# Designing a minibinder against a DUF5105 domain

An arginine stands among aromatic and acidic side chains on the strands of the target, a DUF5105 domain-containing protein from Bacillales. A 66-residue minibinder lays its second helix across these strands. All structures and binding outcomes here come from computation, not measurement.

Target sequence: MNKLVILLLFLLLLSGCKDDSTKVNEVNGIEKDLQSQIAQLEIEKKQLKDQVTEMQKILDEERDSLRTTMNLTFKLLTAMEKKDFIYISSIASSNVQIDEQDSSILFDQQNYRLELTDKTVHNLENLEYRFYDLEDDKMTIGFAKYFLEGHSTIYFEFINVEGTWLIDYIVTNA

Starting binder: SPTEEDFLQQLRDLEQRLAEIKAAGGDPEKKRIVKWDVFDVLDNAQRHGLDTPAVLALGQKIKDAI

Modelled complex:
Amino acid sequence: MNKLVILLLFLLLLSGCKDDSTKVNEVNGIEKDLQSQIAQLEIEKKQLKDQVTEMQKILDEERDSLRTTMNLTFKLLTAMEKKDFIYISSIASSNVQIDEQDSSILFDQQNYRLELTDKTVHNLENLEYRFYDLEDDKMTIGFAKYFLEGHSTIYFEFINVEGTWLIDYIVTNA
Amino acid sequence: SPTEEDFLQQLRDLEQRLAEIKAAGGDPEKKRIVKWDVFDVLDNAQRHGLDTPAVLALGQKIKDAI
Repeated sequence: MNKLVILLLFLLLLSGCKDDSTKVNEVNGIEKDLQSQIAQLEIEKKQLKDQVTEMQKILDEERDSLRTTMNLTFKLLTAMEKKDFIYISSIASSNVQIDEQDSSILFDQQNYRLELTDKTVHNLENLEYRFYDLEDDKMTIGFAKYFLEGHSTIYFEFINVEGTWLIDYIVTNA
Repeated sequence: SPTEEDFLQQLRDLEQRLAEIKAAGGDPEKKRIVKWDVFDVLDNAQRHGLDTPAVLALGQKIKDAI
């Protein structure tokens, strides 16, 4: 019994060492898996960070585009009220033609004539801003003019040509 | 005062107008004006606190159909 018990205890100690060696290999395997996961998460974190930076750039460019075209819209409204065709022409795309004789703006692609009358010409006090819509190189800004029982709309479409915003189309249902 | 149904009806009229434009050949300029009119209706609904889930969903449906 004493010799057999000693041998069994020694064999148990050897099994314990194998179990400890097996545990070390499992821990090493887990550590390598965790290191791989950390490396992958760092890559994903950088990709997300780059995406956030790009989104911030896009939003900043959108805000700057809106500021520029809104300020042009205010000047354009004033120019239309005063029939300042020199100014209107100076900010117009190749789609826009001026007919000074008939106090009109012509839009070639749309085959549309906007006559500058008391009904179609607005000052800012009679308009409420509604929306903007930026799609690629086009900025649309919408306004409403209120009546007793409803409203009319006027839409200004700008196009960006080589970094410059130009008026390309104006349409109203007044 | 306008109601939620007033805005829903304006959007249904725009949906019908879009269908008519598509049936007539889908003129891109006419479709773009419908898009702008939807934006105006949705903004006016918001101004009145009537940009409900139903109004927003119908507005989005029309924009997606353009």

Mutations are always in the binder, and each mutant is compared with its parent, the best design so far.

1. E29K reverses the charge of a glutamate that rests against target Q110, near target E157. Is this mutant predicted to bind more tightly than the parent? No, less tightly. Lysine might seem a good neighbour for E157, but no reliable pose emerges to explain the loss.

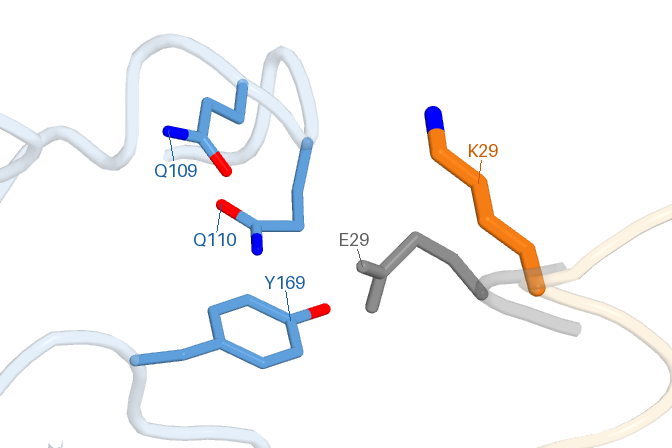
E29K near target Q109, Q110 and Y169, with the old side chain gray, the new one orange and target residues blue. The close-ups each come from a single predicted structure, whose polar contacts are dashed; some don't hold up in repeat predictions, and the text doesn't count them.

2. D43A removes an aspartate that forms a salt bridge with target R130. Would you regret ordering it, going by predicted binding? No, binding improves greatly, and this becomes the parent. A43 still touches R130, while binder R47 no longer sits near that like charge. Relief of this repulsion may outweigh the lost bridge.

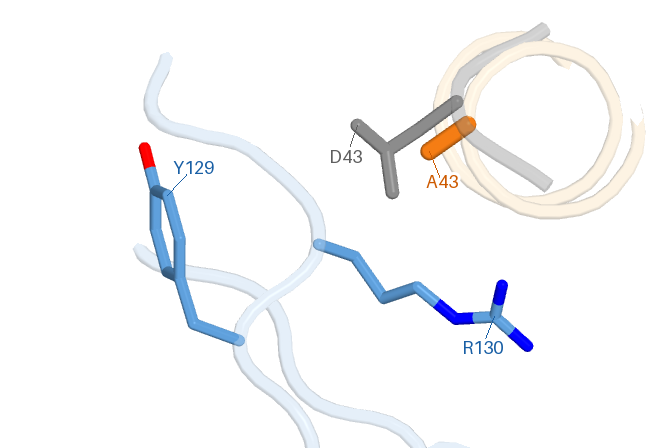
D43A beside target Y129 and R130.

3. I33Y enlarges a side chain that only grazes target Y169. How would you describe its expected impact on binding? Strongly negative, most likely. Y33 finds no lasting contact, binder R32 loses its bridge to target E157, and binder W36 leaves Y169 and gains target D133. The ring probably fits poorly and unsettles its neighbours.

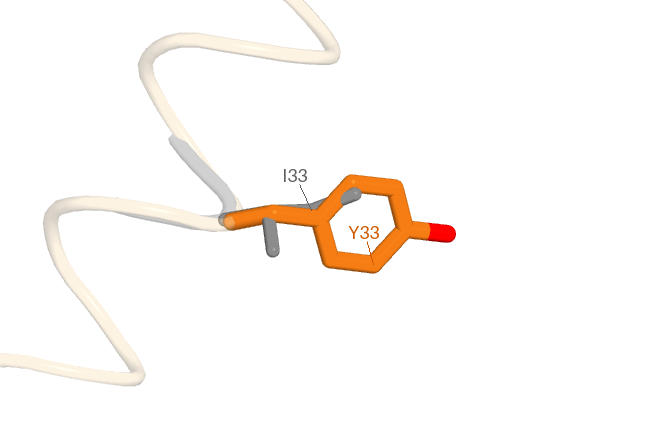
I33Y, with the old binder overlaid on the new pose and no target residue near enough to draw.

4. D37L replaces a hydrogen-bond partner of target Y155, while R47G removes a side chain that pairs with target E128 and hydrogen-bonds to target Y146. Is modelled binding tighter? No, far weaker, with no dependable pose. Lost polar contacts or glycine's tendency to loosen a helix could be responsible, and the two mutations cannot be separated here.

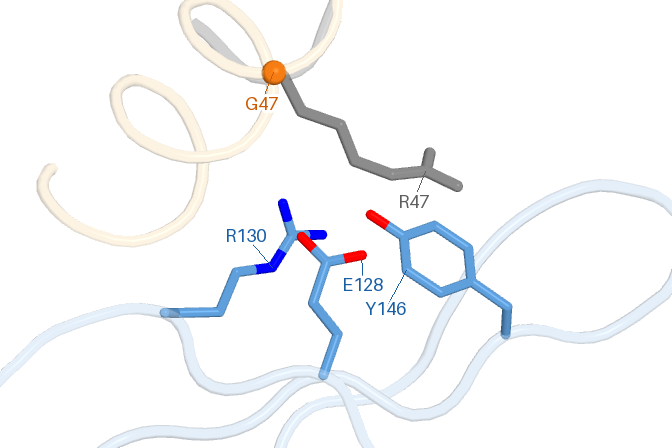
R47G overlaid on the parent's pose, near target E128, R130 and Y146.

5. R32K keeps the positive charge of a residue that bridges to target E157 near target K138. Would the prediction make you regret this order? No, binding improves, and the mutation is carried forward. K32 keeps the bridge and also nestles against E157, though K138 remains close. The slimmer side chain may simply fit better.

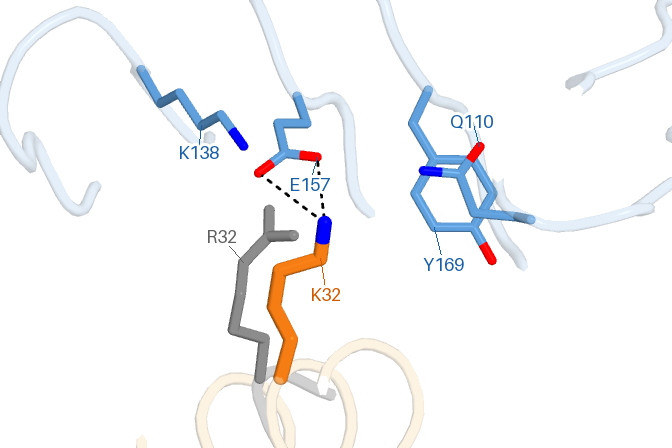
R32K among target Q110, K138, E157 and Y169.

6. D40Q neutralizes an aspartate that touches target T153 and holds target R130 through a salt bridge and a backbone hydrogen bond. What effect on binding should you expect? Most likely a large negative one. The binder cannot be placed reliably, plausibly because a longer, neutral amide cannot replace the charge pair.

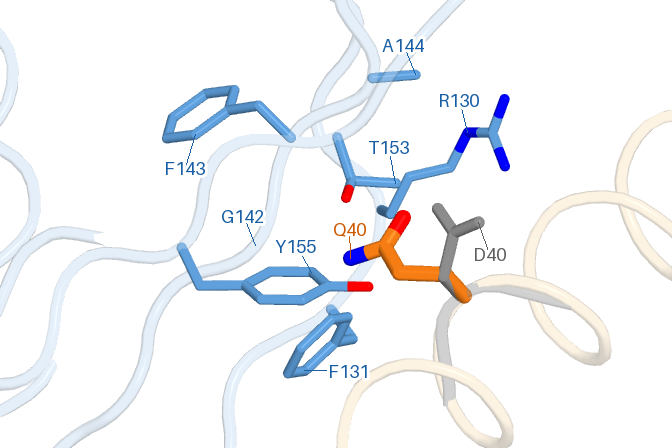
D40Q overlaid on the parent's pose, with target residues including R130, F131, T153 and Y155.

7. K35F puts an aromatic ring in place of a lysine that bridges target D133 and E135. Is the mutant computed to bind more tightly? No, much less tightly, and its pose is uncertain. Phenylalanine presumably leaves both carboxylates without a positive partner.

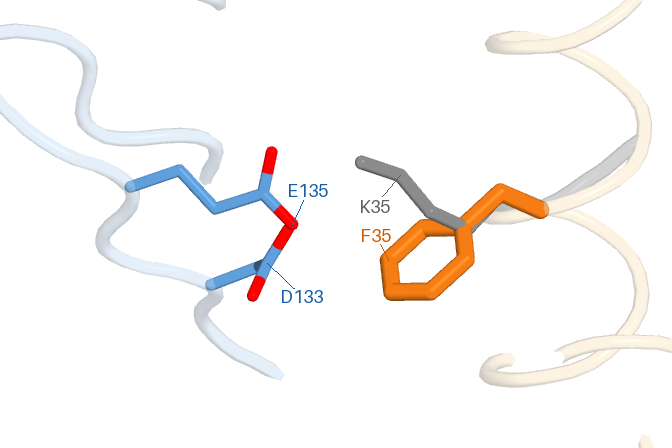
K35F overlaid on the parent's pose, beside target D133 and E135.

8. F39L trims a residue lying against target F131 and D133, and R47K swaps the partner of target E128. Is this an order to regret, as far as predicted binding goes? No, binding improves, and both mutations join the parent. Both positions keep their partners, K47 adds a hydrogen bond to target Y146, and binder W36 gains one to target T140. The helix may sit more snugly, though neither mutation can take the credit alone.

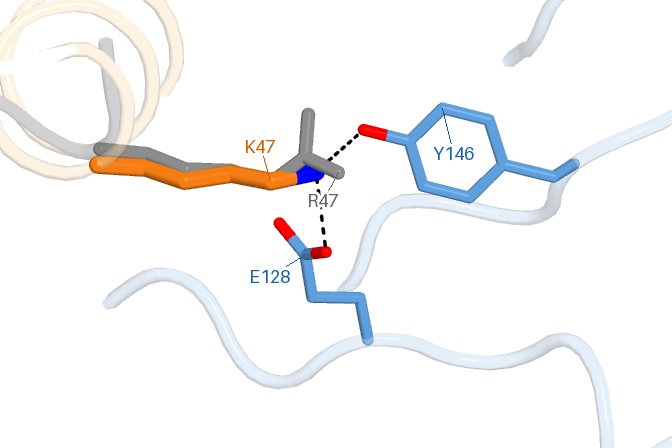
R47K beside target E128 and Y146.

9. K35Y offers target D133 and E135 a hydroxyl-bearing ring in place of their lysine partner. How would you describe the predicted impact on binding? Very negative, most likely. No convincing pose is found. Taken with K35F, this suggests that the acidic pair needs a positive charge, for which a hydroxyl is no substitute.

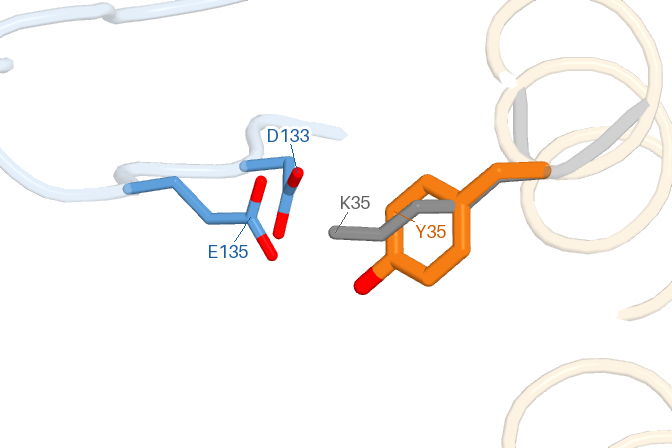
K35Y overlaid on the parent's pose, beside target D133 and E135.

10. L39I moves the branch point of a side chain touching target F131 and D133, while D40A removes the carboxylate paired with target R130. Is the mutant predicted to hold on more tightly? No, far less tightly. I39 keeps the same partners, but A40 touches only F131, and binder A43 also loses R130. The missing bridge is a reasonable suspect, although isoleucine, less suited to helices than leucine, may contribute.

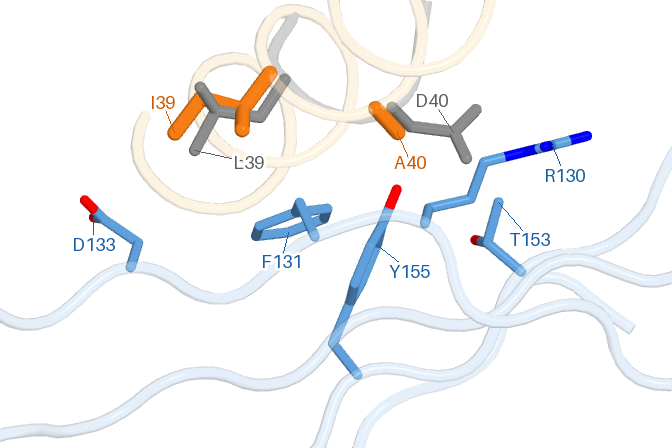
L39I and D40A among target R130, F131, D133, T153 and Y155.

11. K32N removes the lysine paired with target E157, and N44F replaces a hydrogen-bond partner of target R130. Would you regret ordering them? Probably; predicted binding gets much worse. The binder adopts a different pose, with N32 against target F74 and F44 against target E62, R63 and L66. Losing both polar contacts together may release it from the original site.

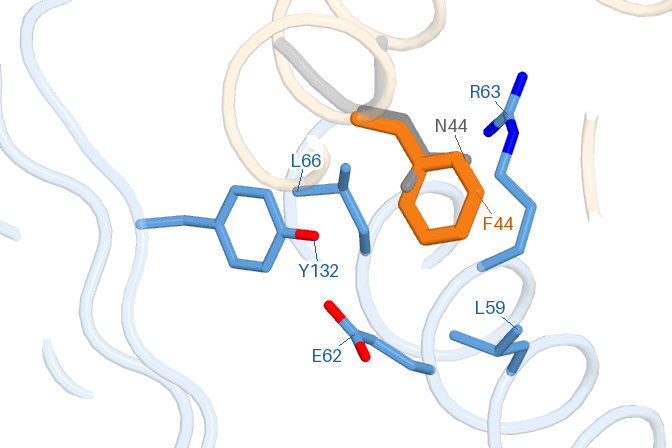
N44F near target L59, E62, R63, L66 and Y132, with the old binder overlaid on the new pose.

12. K35F and D40G replace the lysine bridging target D133 and E135 and the aspartate bridging target R130. What is their expected impact on binding? Strongly negative, most likely, and no trustworthy pose emerges. K35F is damaging alone in an earlier parent, and glycine probably adds a more flexible helix and another lost charge pair.

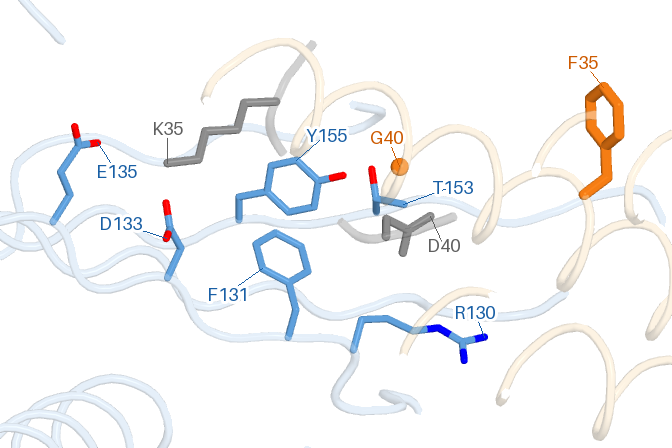
K35F and D40G with target residues including R130, D133 and E135.

13. W36Y shrinks a ring system that spans target F131, T140, Y155, E157, Y169 and V171, while N44D makes a hydrogen-bond partner of target R130 acidic. Is binding tighter in the model? No, it is weaker. D44 forms a salt bridge with R130, and Y36 hydrogen-bonds to T140 and E157 but misses Y169 and V171. The reduced coverage may cost more than the polar contacts return, though neither mutation is tested alone.

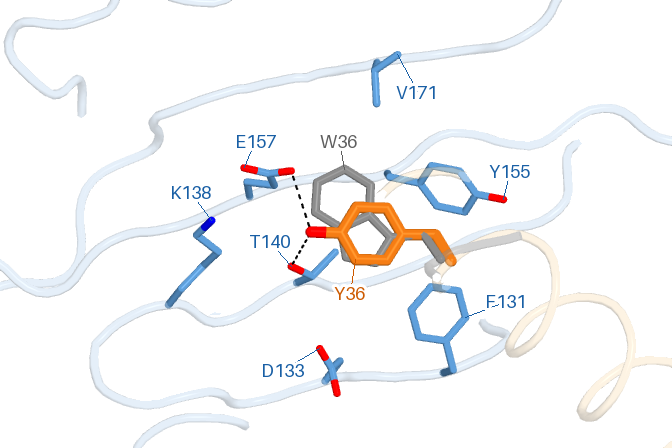
W36Y with target residues including F131, T140, Y155, E157 and V171.

14. D40M puts a flexible, nonpolar chain where aspartate engages target R130 and T153. Is it an order you would regret? Probably; computed binding gets worse. M40 spreads over target R130, F131, G142, F143, T153 and Y155, but the salt bridge and backbone hydrogen bond are gone. Broader packing seems to compensate only in part.

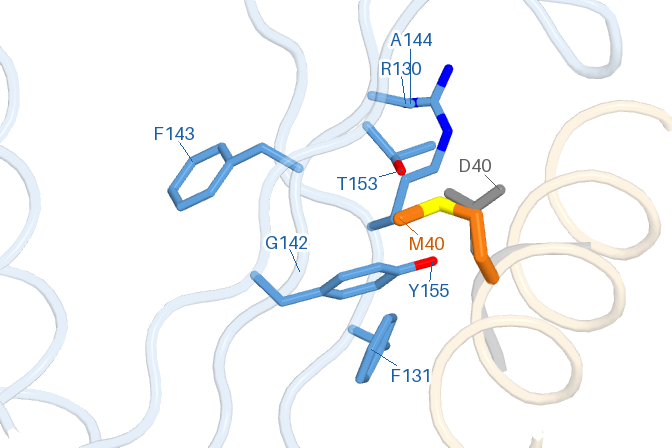
D40M with target residues including R130, F131, G142, F143, T153 and Y155.

15. N44Y installs a bulky ring where asparagine touches and hydrogen-bonds to target R130. How would you rate its effect on predicted binding? Negative, most likely. Y44 leans on target R130 and Y146, but the pose shifts, and both the position's hydrogen bond and binder D40's backbone bond to R130 disappear. Making room for the ring may displace the helix.

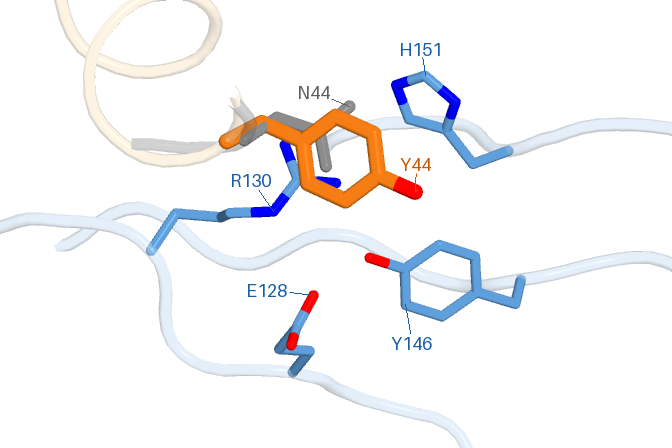
N44Y among target E128, R130, Y146 and H151.

16. E29Q takes the charge off the glutamate resting against target Q110. Is this mutant predicted to bind more tightly than the parent? No, about as tightly, so the parent stays. Q29 keeps the Q110 contact, suggesting that a negative charge is dispensable here.

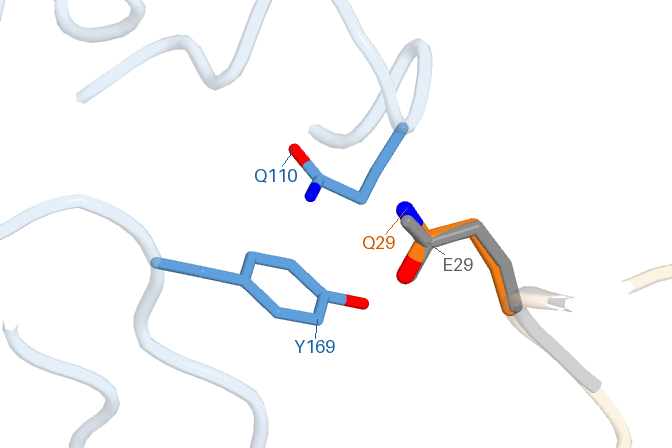
E29Q beside target Q110 and Y169.

17. D37S shortens the side chain that hydrogen-bonds to target Y155. Would you regret ordering it? Probably; expected binding gets far worse. S37 only brushes Y155, so serine is likely too short to keep the bond. That reading also fits the D37L and R47G mutant, whose leucine side chain cannot hydrogen-bond.

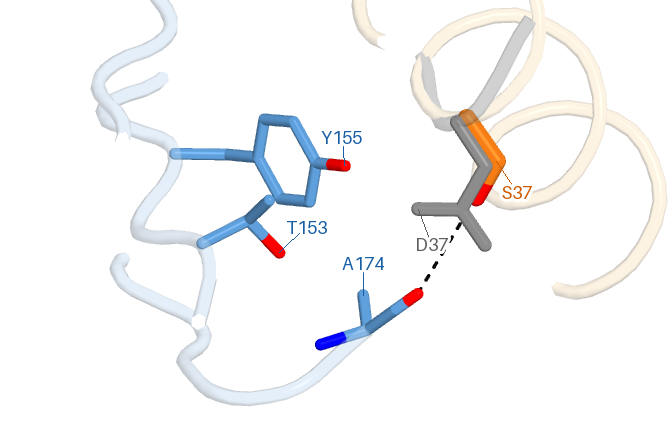
D37S near target T153, Y155 and A174.

The best design overall is mutant 8, carrying R32K, F39L, D43A and R47K. It is predicted to bind far better than the starting binder, and its interface is modelled with confidence.

Final binder: SPTEEDFLQQLRDLEQRLAEIKAAGGDPEKKKIVKWDVLDVLANAQKHGLDTPAVLALGQKIKDAI

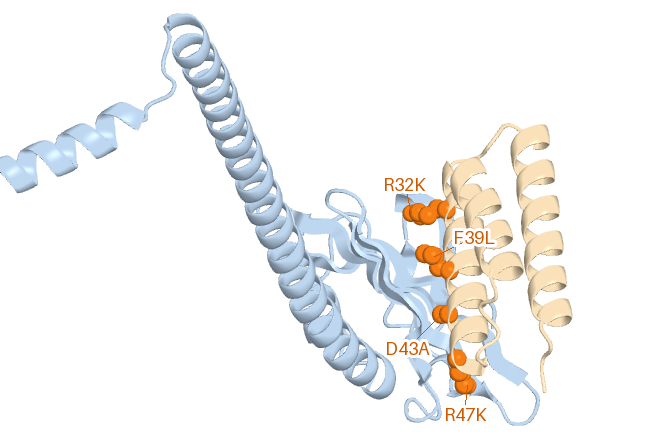
The final complex, with the target pale blue, the binder pale orange and side chains that differ from the start as orange spheres.

The predictions favor a helix with a large aromatic anchor surrounded by well-matched polar groups. Binder W36 covers the target patch around F131, Y155, Y169 and V171, with binder I33 and L39 adding medium-sized nonpolar contacts. Aspartate is favored at binder position 37, to hydrogen-bond with target Y155, and at 40, to pair with target R130. Binder lysines meet the target's acids: K32 with E157, K35 with D133 and E135, and K47 with E128.

Around target R130, the predictions prefer compact, neutral residues at binder positions 43 and 44, with alanine at 43 beating even a salt-bridging aspartate. They disfavor aromatic rings at binder positions 33, 35 and 44, lysine at 29 (where glutamate or glutamine serves), and the loss of either D37 or D40.